Target, aminoacrylate peracid reductase RutC: MARQIVFTPKAAKPPATYSQAVKAAGLVFVSGTAPTDPITGALSGSTIQDQTRQCLANIQAILEEAGSSLDKIVSATVVLADEDDFAGMNEEWLKWFPSNPPARQGAKLPVRIPGLKVSIAAIAEA

Starting binder, a 77-residue minibinder: QPVPSIDDFTDEQLEKFRELVLNYRENGGEISEEIIEDFLKDKDFIKKLAEFVENNDYFTDDAVKAMRILVKAAKAQ

The predicted pose of the binder on its target:
């Protein structure tokens, strides 16, 4: 079965080096998704809560393009630039996953980009 | 010396930038004179915003093109 590349202009622009998501094996693999405004490409807000919200909004748009949804996420990876933002990220996260949250793991951001506080990757049922 | 970052802009300024880019997109690659004239009231903002867009590679093609039009208009005065 050929894997499907997923793209929507309703979510953060991906760099040339990876896709927004790939649909394969009955799953949707969403890349680390930046908290950028799909219209301008600018980071959405300066707080961890604003950026977490934008990451999840971008993932939602990507999943919808793939025929999936946020409630179909089975696993997520939250990558933070600063571990002191863990509590603020969780504050926003709980608004999106108030019950039956997906599996989740954390990591530190591999590259420092000025102002970027969070990136989120996800795997969802197709 | 310092390159502008997201923290150097207010939420109102970033929303104004979003509206510029939306206008560009909705008008087939042109920006209304009203929006250009409003931006020209604060050329320091235009200069800072242009530098911000120029020094980052994550901006959309529409954002880059809209900024080029705005910068050209600012230089024509």
């Amino acid at each position: 079965m050929a894997r499907q590349i997923v793209f929507t202009p309703k979510a953060a622009k991906p760099p040339a080096t990876y896709s927004q998501a790939v649909k394969a094996a009955g799953l949707v693999f969403v890349s680390g998704t930046a908290p950028t405004d799909p219209i301008t490409g600018a980071l959405s807000g300066s707080t961890i809560q604003d950026q977490t919200r934008q990451c999840l909004a971008n993932i939602q748009a990507i999943l919808e393009e793939a025929g999936s949804s946020l409630d179909k996420i089975v696993s997520a990876t939250v990558v933070l630039a600063d571990e002191d933002d863990f509590a603020g990220m969780n504050e926003e996260w709980l608004k999106w996953f108030p019950s039956n949250p997906p599996a989740r793991q954390g990591a530190k951001l591999p590259v420092r980009i000025p102002g970027l506080k969070v990136s989120i990757a996800a795997i969802a049922e197709a | 010396q310092p390159v502008p970052s997201i923290d150097d802009f207010t939420d109102e300024q970033l929303e104004k930038f979003r509206e510029l880019v939306l206008n560009y997109r909705e008008n087939g690659g042109e920006i209304s004179e009203e929006i250009i004239e409003d931006f020209l009231k604060d050329k320091d903002f235009i200069k800072k915003l242009a530098e911000f867009v120029e020094n980052n590679d994550y901006f959309t093609d529409d954002a880059v093109k809209a900024m080029r039009i705005l910068v050209k208009a600012a230089k024509a005065q």

The site on the target is mostly loop: a stretch from Thr36 to Ser46, another around Pro114 and Gly115, and Lys13, with Asp50 and Gln51 on a helix. The binder meets it chiefly through its N-terminal loop, helix 1 and the loop leading into helix 4. Every structure and outcome here comes from computation, not experiment.

Each mutant is compared with the incumbent, the best design so far. Substituted residues always belong to the binder, and the residues they touch belong to the target.

## Position 18

Arg18, on helix 1, forms a salt bridge with target Asp37 and lies against Ile39 and Thr40. Is Arg18 to Val a predicted upgrade or downgrade?

A downgrade. The mutant cannot be placed reliably on the target. Short, branched valine probably lacks the reach to cover this loop.

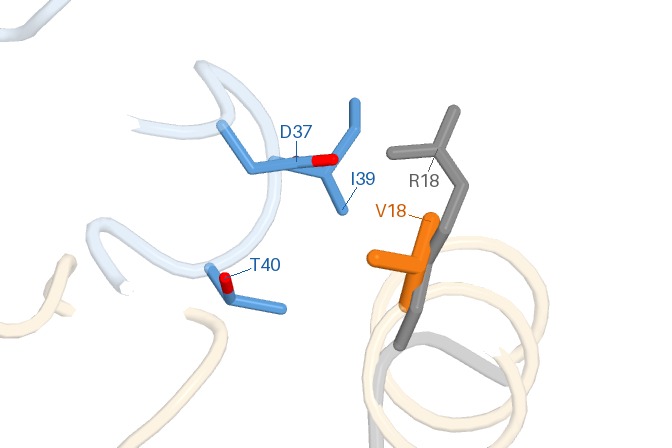
Arg18 to Val beside target Asp37, Ile39 and Thr40, with the old side chain gray, the new one orange and the target's residues blue. Each close-up shows one of several predicted models, with close polar atoms joined by dashes; only those that persist from model to model count as bonds in the text.

## Positions 18 and 60

Loop residue Thr60 hydrogen-bonds to the backbone of target Ile39 and Thr40, while Arg18 pairs with Asp37. Is Arg18 to Tyr with Thr60 to Ile expected to bind better or worse?

Worse, and no dependable binding mode emerges. Isoleucine lacks threonine's hydroxyl and tyrosine lacks arginine's flexibility, so either could be responsible.

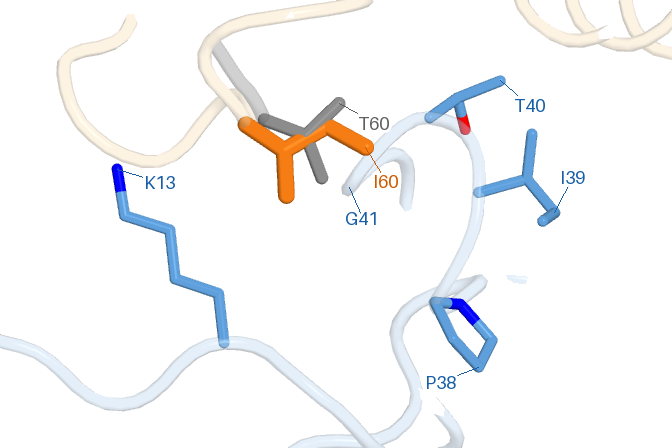
Thr60 to Ile, overlaid on the incumbent's pose, near target Lys13 and Pro38 to Gly41.

## Positions 21, 22 and 60

On helix 1, Val21 touches target Ile39 and Thr40, and Leu22 touches Ile39. Thr60 bonds to the same loop. Do Val21 to Trp, Leu22 to Phe and Thr60 to Ser undermine predicted binding?

Yes, they do, and the mutant's placement is uncertain. The large rings may crowd Ile39, though the serine could contribute too.

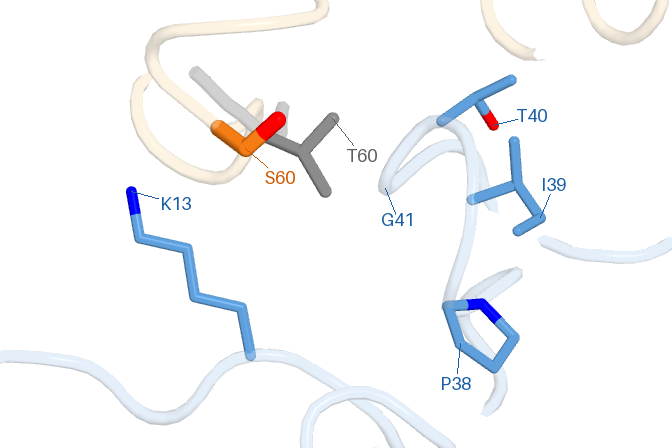
Thr60 to Ser, overlaid on the incumbent's pose, near target Lys13 and Pro38 to Gly41.

## Positions 18 and 25

Arg18 pairs with target Asp37, while Arg25, further along helix 1, only grazes Pro38 and Ile39. Is Arg18 to Glu with Arg25 to Met bad news for predicted binding?

Neither good nor bad. Glu18 brings a like charge close to Asp37 but packs against it, Ile39 and Thr40, and Met25 just brushes Ile39. Unless the methionine hides a loss, packing at 18 may matter more than the salt bridge.

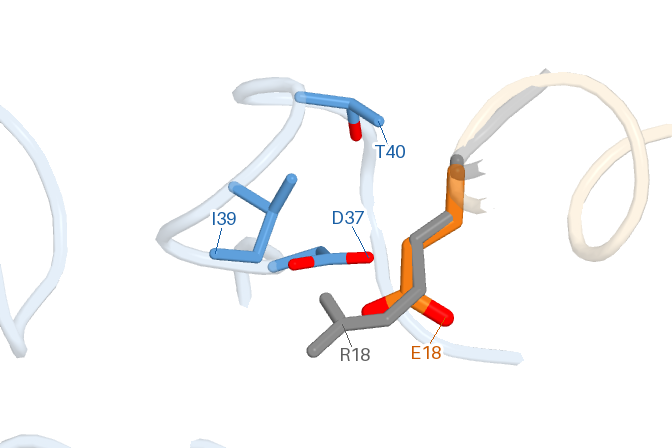
Arg18 to Glu beside target Asp37, Ile39 and Thr40.

## Position 63

Ala63, on helix 4, rests against target Thr40. Does Ala63 to Pro give better predicted affinity?

No, poorer, and the model finds no convincing fit. Proline has no backbone NH and may distort the helix or crowd Thr40.

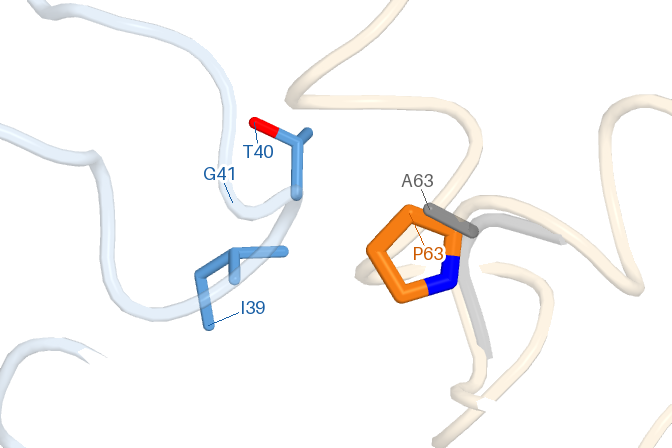
Ala63 to Pro, overlaid on the incumbent's pose, near target Ile39, Thr40 and Gly41.

## Positions 5, 17 and 21

Ser5, in the N-terminal loop, skims target Pro114. On helix 1, Phe17 touches Thr40, and Val21 touches Ile39 and Thr40. Are Ser5 to Arg, Phe17 to Ile and Val21 to Leu a predicted upgrade or downgrade?

A downgrade, with no trustworthy docking. Reshaping the pocket around Thr40 is a plausible cause, but the arginine cannot be ruled out.

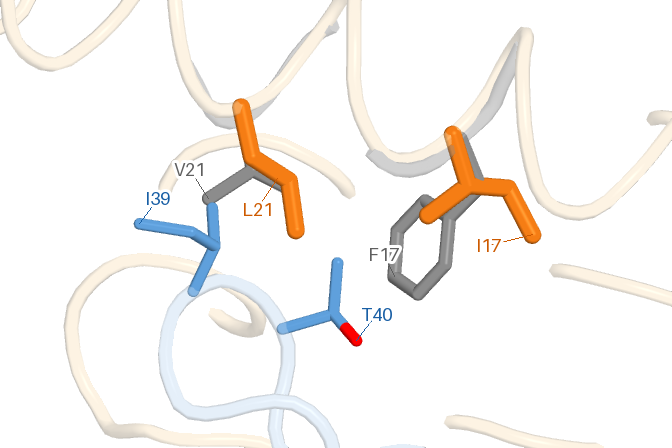
Val21 to Leu and Phe17 to Ile, overlaid on the incumbent's pose, near target Ile39 and Thr40.

## Position 7

Asp7, in the N-terminal loop, makes only glancing contact with target Ser46. Is Asp7 to Glu expected to bind better or worse?

Far better, and it becomes the incumbent. Glu7 lies against Pro114 and Gly115 and hydrogen-bonds to the Gly115 backbone. The extra methylene probably brings that loop within reach, outweighing the contacts that binder Ile6 loses with Gly115 and binder Phe59 with Gly41.

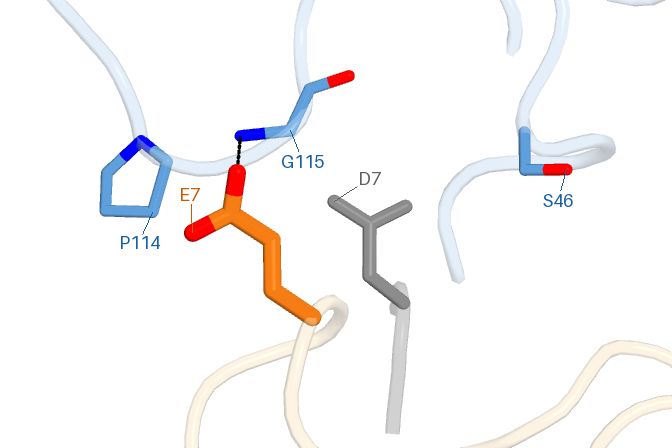
Asp7 to Glu beside target Ser46, Pro114 and Gly115.

## Positions 17, 58 and 60

Phe17 touches target Thr40, loop residue Tyr58 touches Gly41, and Thr60 grips Ile39 and Thr40. Do Phe17 to Tyr, Tyr58 to Asn and Thr60 to Ser undermine predicted binding?

Yes, severely, and no credible complex forms in the model. All three make this surface more polar, which may weaken its packing, but their effects cannot be separated.

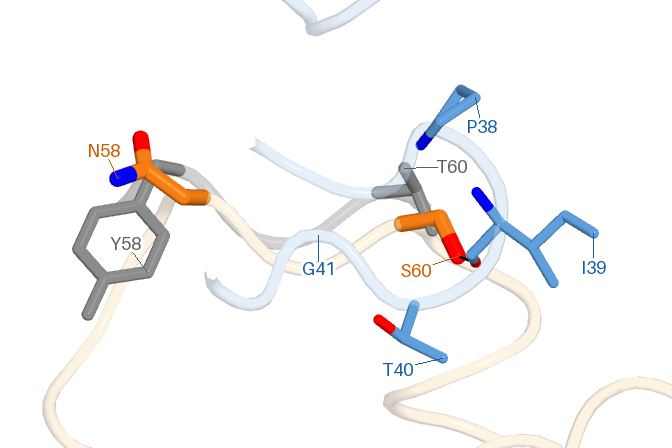
Thr60 to Ser and Tyr58 to Asn near target Pro38 to Gly41.

## Positions 5 and 6

Ser5 skims target Pro114, and its neighbor Ile6 leans on Leu43. Is Ser5 to Thr with Ile6 to Val bad news for predicted binding?

No, it is good news, and both join Glu7 in the incumbent. Thr5 now sits against Pro114, while Val6 keeps the Leu43 contact. Threonine's added methyl plausibly suits the nonpolar proline ring.

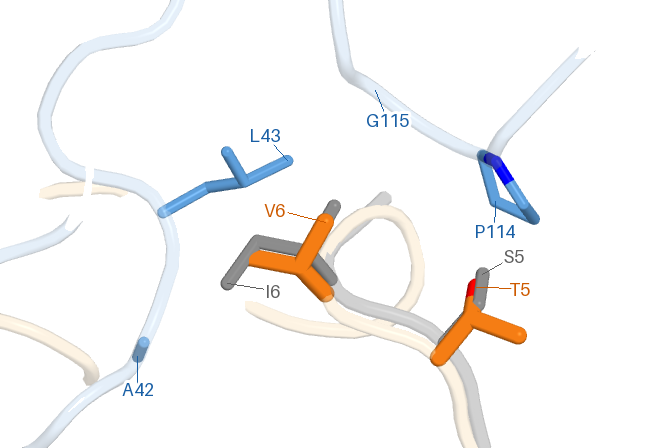
Ile6 to Val and Ser5 to Thr beside target Ala42, Leu43, Pro114 and Gly115.

## Positions 17 and 60

Phe17 and Thr60 both press on target Thr40, and Thr60 also touches Ile39. Does Phe17 to Leu with Thr60 to Ser give better predicted affinity?

No, far poorer. Leu17 still touches Thr40, and Ser60 keeps the hydrogen bonds but stops packing against Ile39. Binder Tyr58 gains Ala42, while Glu7 loses Pro114 and Gly115. The smaller side chains probably loosen the fit, so a hydroxyl at 60 may not be enough.

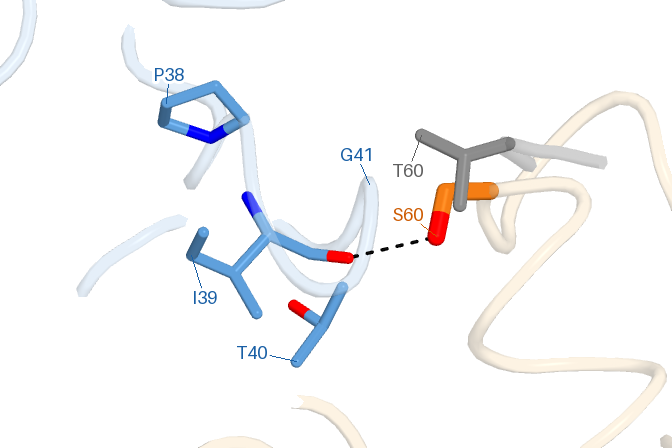
Thr60 to Ser near target Pro38 to Gly41.

## Positions 17 and 59

Phe17 touches target Thr40. Loop residue Phe59 covers Ala42, and its backbone hydrogen-bonds to Lys13. Is Phe17 to Lys with Phe59 to Leu a predicted upgrade or downgrade?

A large downgrade, leaving the binder's position unresolved. Losing both rings and putting a charge beside Thr40 probably disrupts the packing.

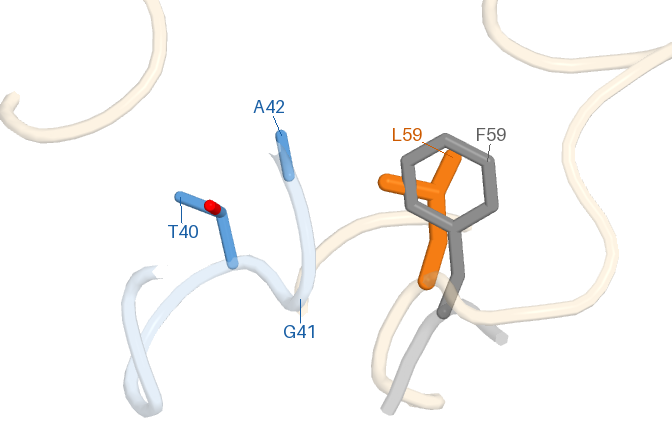
Phe59 to Leu near target Thr40, Gly41 and Ala42.

## Position 6

Val6 leans on target Leu43. Is Val6 to Ile, which restores the starting residue, expected to bind better or worse?

Neither; it is about the same, so valine stays. Ile6 touches Leu43 too. Since either branched side chain serves, the earlier gain at positions 5 and 6 probably comes from Thr5.

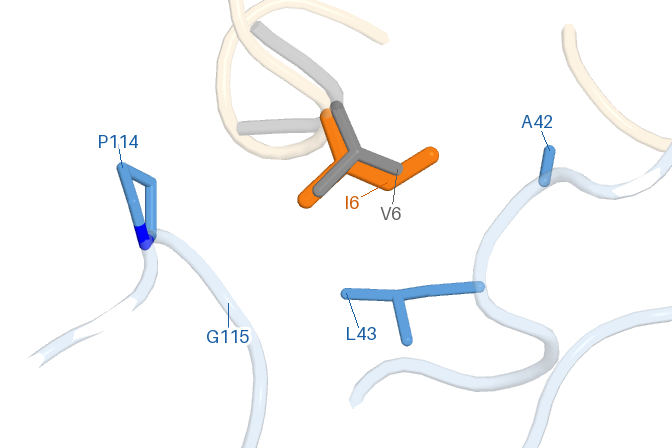
Val6 to Ile beside target Ala42, Leu43, Pro114 and Gly115.

## Positions 7 and 58

Glu7 holds target Pro114 and Gly115, while Tyr58 lightly brushes Lys13 and Gly41. Does Glu7 to Lys with Tyr58 to Phe undermine predicted binding?

Yes, it does. Phe58 settles onto Gly41 and Ala42, but binder Phe59 loses Ala42, and Lys7 only grazes Gly115. Lysine cannot accept a hydrogen bond as glutamate does, which may account for part of the drop.

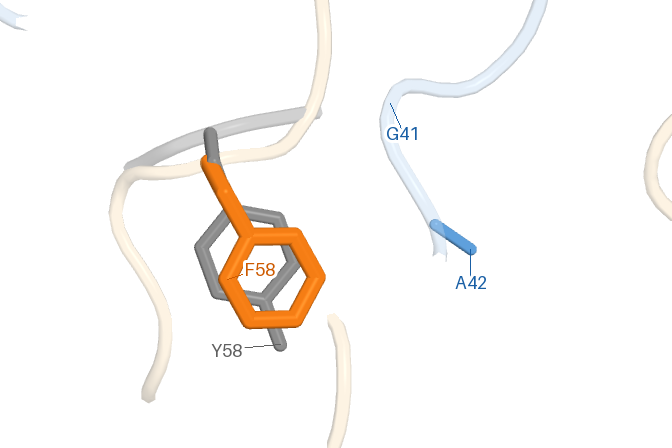
Tyr58 to Phe beside target Gly41 and Ala42.

## Positions 11 and 51

Asp11, on helix 1, hydrogen-bonds to target Ser46. Binder Glu51, on helix 3, has no lasting contact with the target. Is Asp11 to Pro with Glu51 to Asp bad news for predicted binding?

Yes, very bad news. Neither new residue engages the target. Binder Glu7 loses Pro114 and its bond to Gly115, and binder Asp57 loses a backbone bond to Lys13. Proline may disturb the nearby N-terminal loop, though Asp51 could also weaken its own helix.

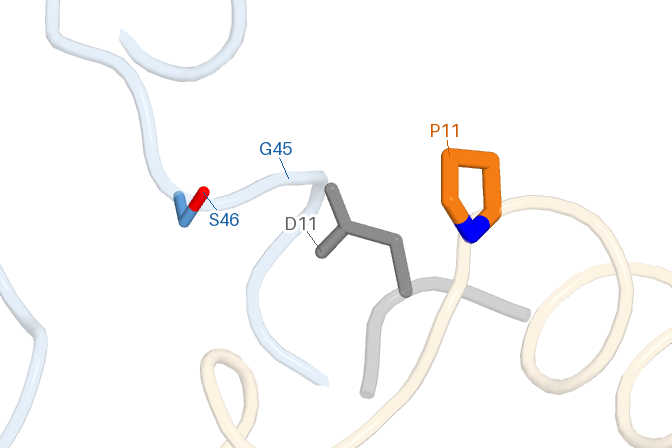
Asp11 to Pro near target Gly45 and Ser46.

## Position 52

Phe52, on helix 3, makes no consistent contact with the target. Does Phe52 to Tyr give better predicted affinity?

No, about equal, so the incumbent stands. The new hydroxyl bonds to the backbone of target Leu43. Binder Val6 gains Gly45 and Ser46, and Thr60 adds a bond to Thr40, but Glu7 lets go of Pro114 and Gly115. Gains and losses appear to cancel.

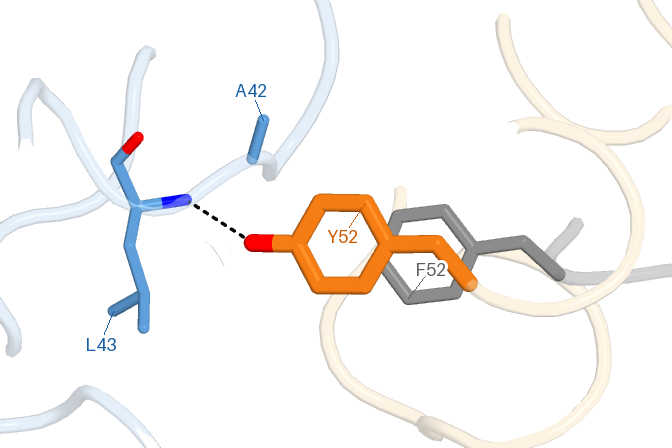
Phe52 to Tyr beside target Ala42 and Leu43.

## Position 11

Asp11 hydrogen-bonds to target Ser46. Is Asp11 to Lys a predicted upgrade or downgrade?

A downgrade. Lys11 trades that bond for a salt bridge with target Asp50, and binder Thr60 adds a bond to Thr40, but Glu7 comes away from Pro114 and Gly115. The salt bridge alone apparently cannot repay these losses.

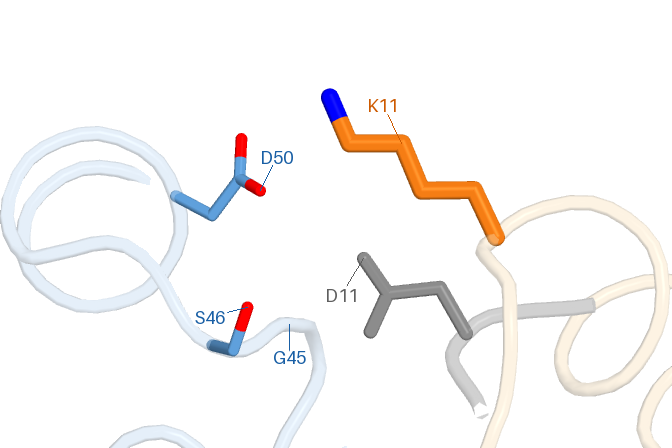
Asp11 to Lys near target Gly45, Ser46 and Asp50.

## Positions 11, 60 and 63

Asp11 bonds to target Ser46, Thr60 grips Ile39 and Thr40, and Ala63 rests on Thr40. Are Asp11 to Glu, Thr60 to Val and Ala63 to Leu expected to bind better or worse?

Far worse, with no reliable placement. Valine has threonine's shape without its hydroxyl, and leucine may overfill the space beside Thr40, but no single cause is established.

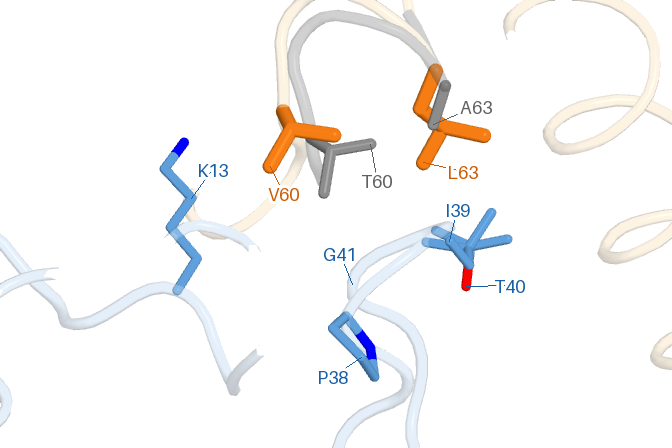
Thr60 to Val and Ala63 to Leu, overlaid on the incumbent's pose, near target Lys13 and Pro38 to Gly41.

## Positions 11, 14 and 52

Asp11 bonds to target Ser46, Leu14 on helix 1 grazes Leu43, and Phe52 has no firm contact. Do Asp11 to Lys, Leu14 to Met and Phe52 to Tyr undermine predicted binding?

No, they build on it, and all three are carried forward. Lys11 pairs with Asp50, while Met14 brushes Ala42 and Tyr52 brushes Leu43. Binder Val6 gains Gly45, Ser46 and Gly115 as Glu7 releases Pro114 and Gly115.

Neither Lys11 nor Tyr52 helps alone, so the gain seems to need Met14 or the combination. Val6's wider contact may compensate for Glu7's release.

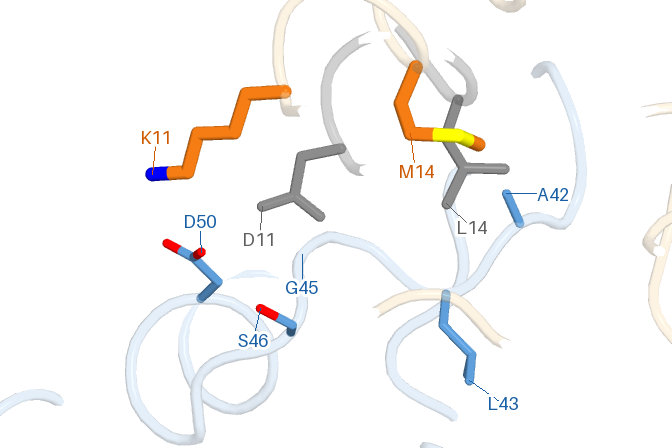
Asp11 to Lys and Leu14 to Met near target Ala42, Leu43, Gly45, Ser46 and Asp50.

## Positions 17 and 59 again

Phe17 touches target Thr40, and Phe59 now covers Gly41 and Ala42. Is Phe17 to Met with Phe59 to Trp bad news for predicted binding?

Yes, very bad news. Met17 hardly reaches Thr40. Trp59 touches Thr40 and Ala42 and bonds through its backbone to Lys13, but binder Val6 loses Gly115 and Tyr58 loses Leu43. The thinner methionine and bulkier tryptophan may together shift the fit.

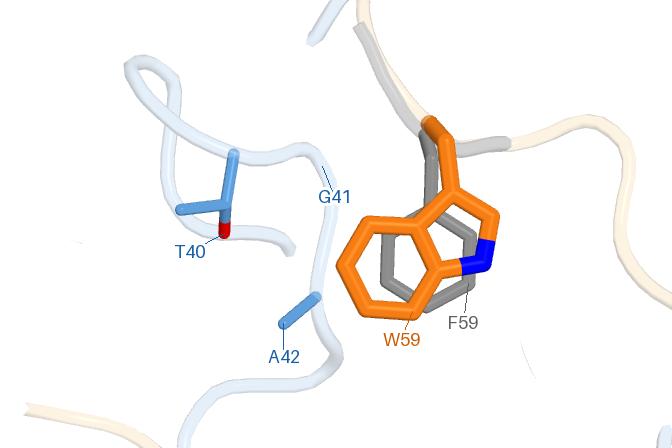
Phe59 to Trp beside target Thr40, Gly41 and Ala42.

## What the target wants

The best design carries Thr5, Val6, Glu7, Lys11, Met14 and Tyr52. It has a confidently modelled interface and is predicted to bind far better than the start.

Final binder: QPVPTVEDFTKEQMEKFRELVLNYRENGGEISEEIIEDFLKDKDFIKKLAEYVENNDYFTDDAVKAMRILVKAAKAQ

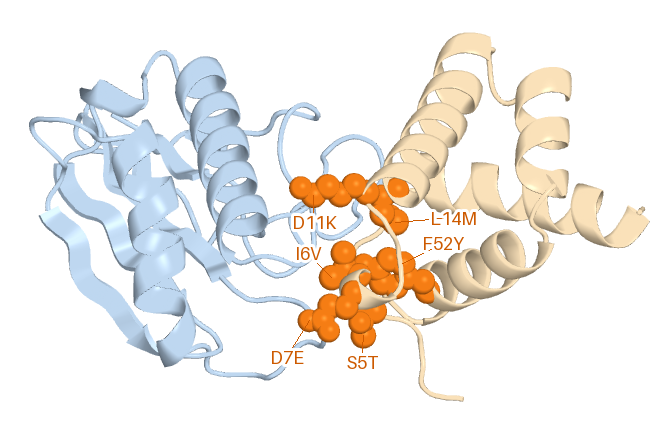
The final complex, with the target pale blue, the binder pale orange and the side chains that differ from the start as orange spheres.

The predictions favor a snug fit around target Ile39 to Ala42. Binder Thr60 supplies hydrogen bonds and packing, Phe17 and Phe59 supply aromatic surfaces, Val21 and Leu22 add aliphatic contacts, and small Ala63 sits against Thr40. Position 18 appears to need a long, flexible side chain, with arginine also pairing with Asp37.

At the edge of the site, the predictions favor threonine at 5 against target Pro114 and valine or isoleucine at 6 against Leu43, which binder Tyr58 also touches. Glutamate is preferred to aspartate at 7, although its contacts with Pro114 and Gly115 are absent from the final model. Lys11 reaches target Asp50, but is favored only alongside Met14 and Tyr52.

The predictions argue against valine at 18, proline at 63 and probably at 11, and remodelling the pocket around Thr40. Every mutant that replaces Phe17, Val21, Phe59 or Thr60 fares worse, though each carries other substitutions, so the case is stronger for preserving that cluster as a whole than for any one member.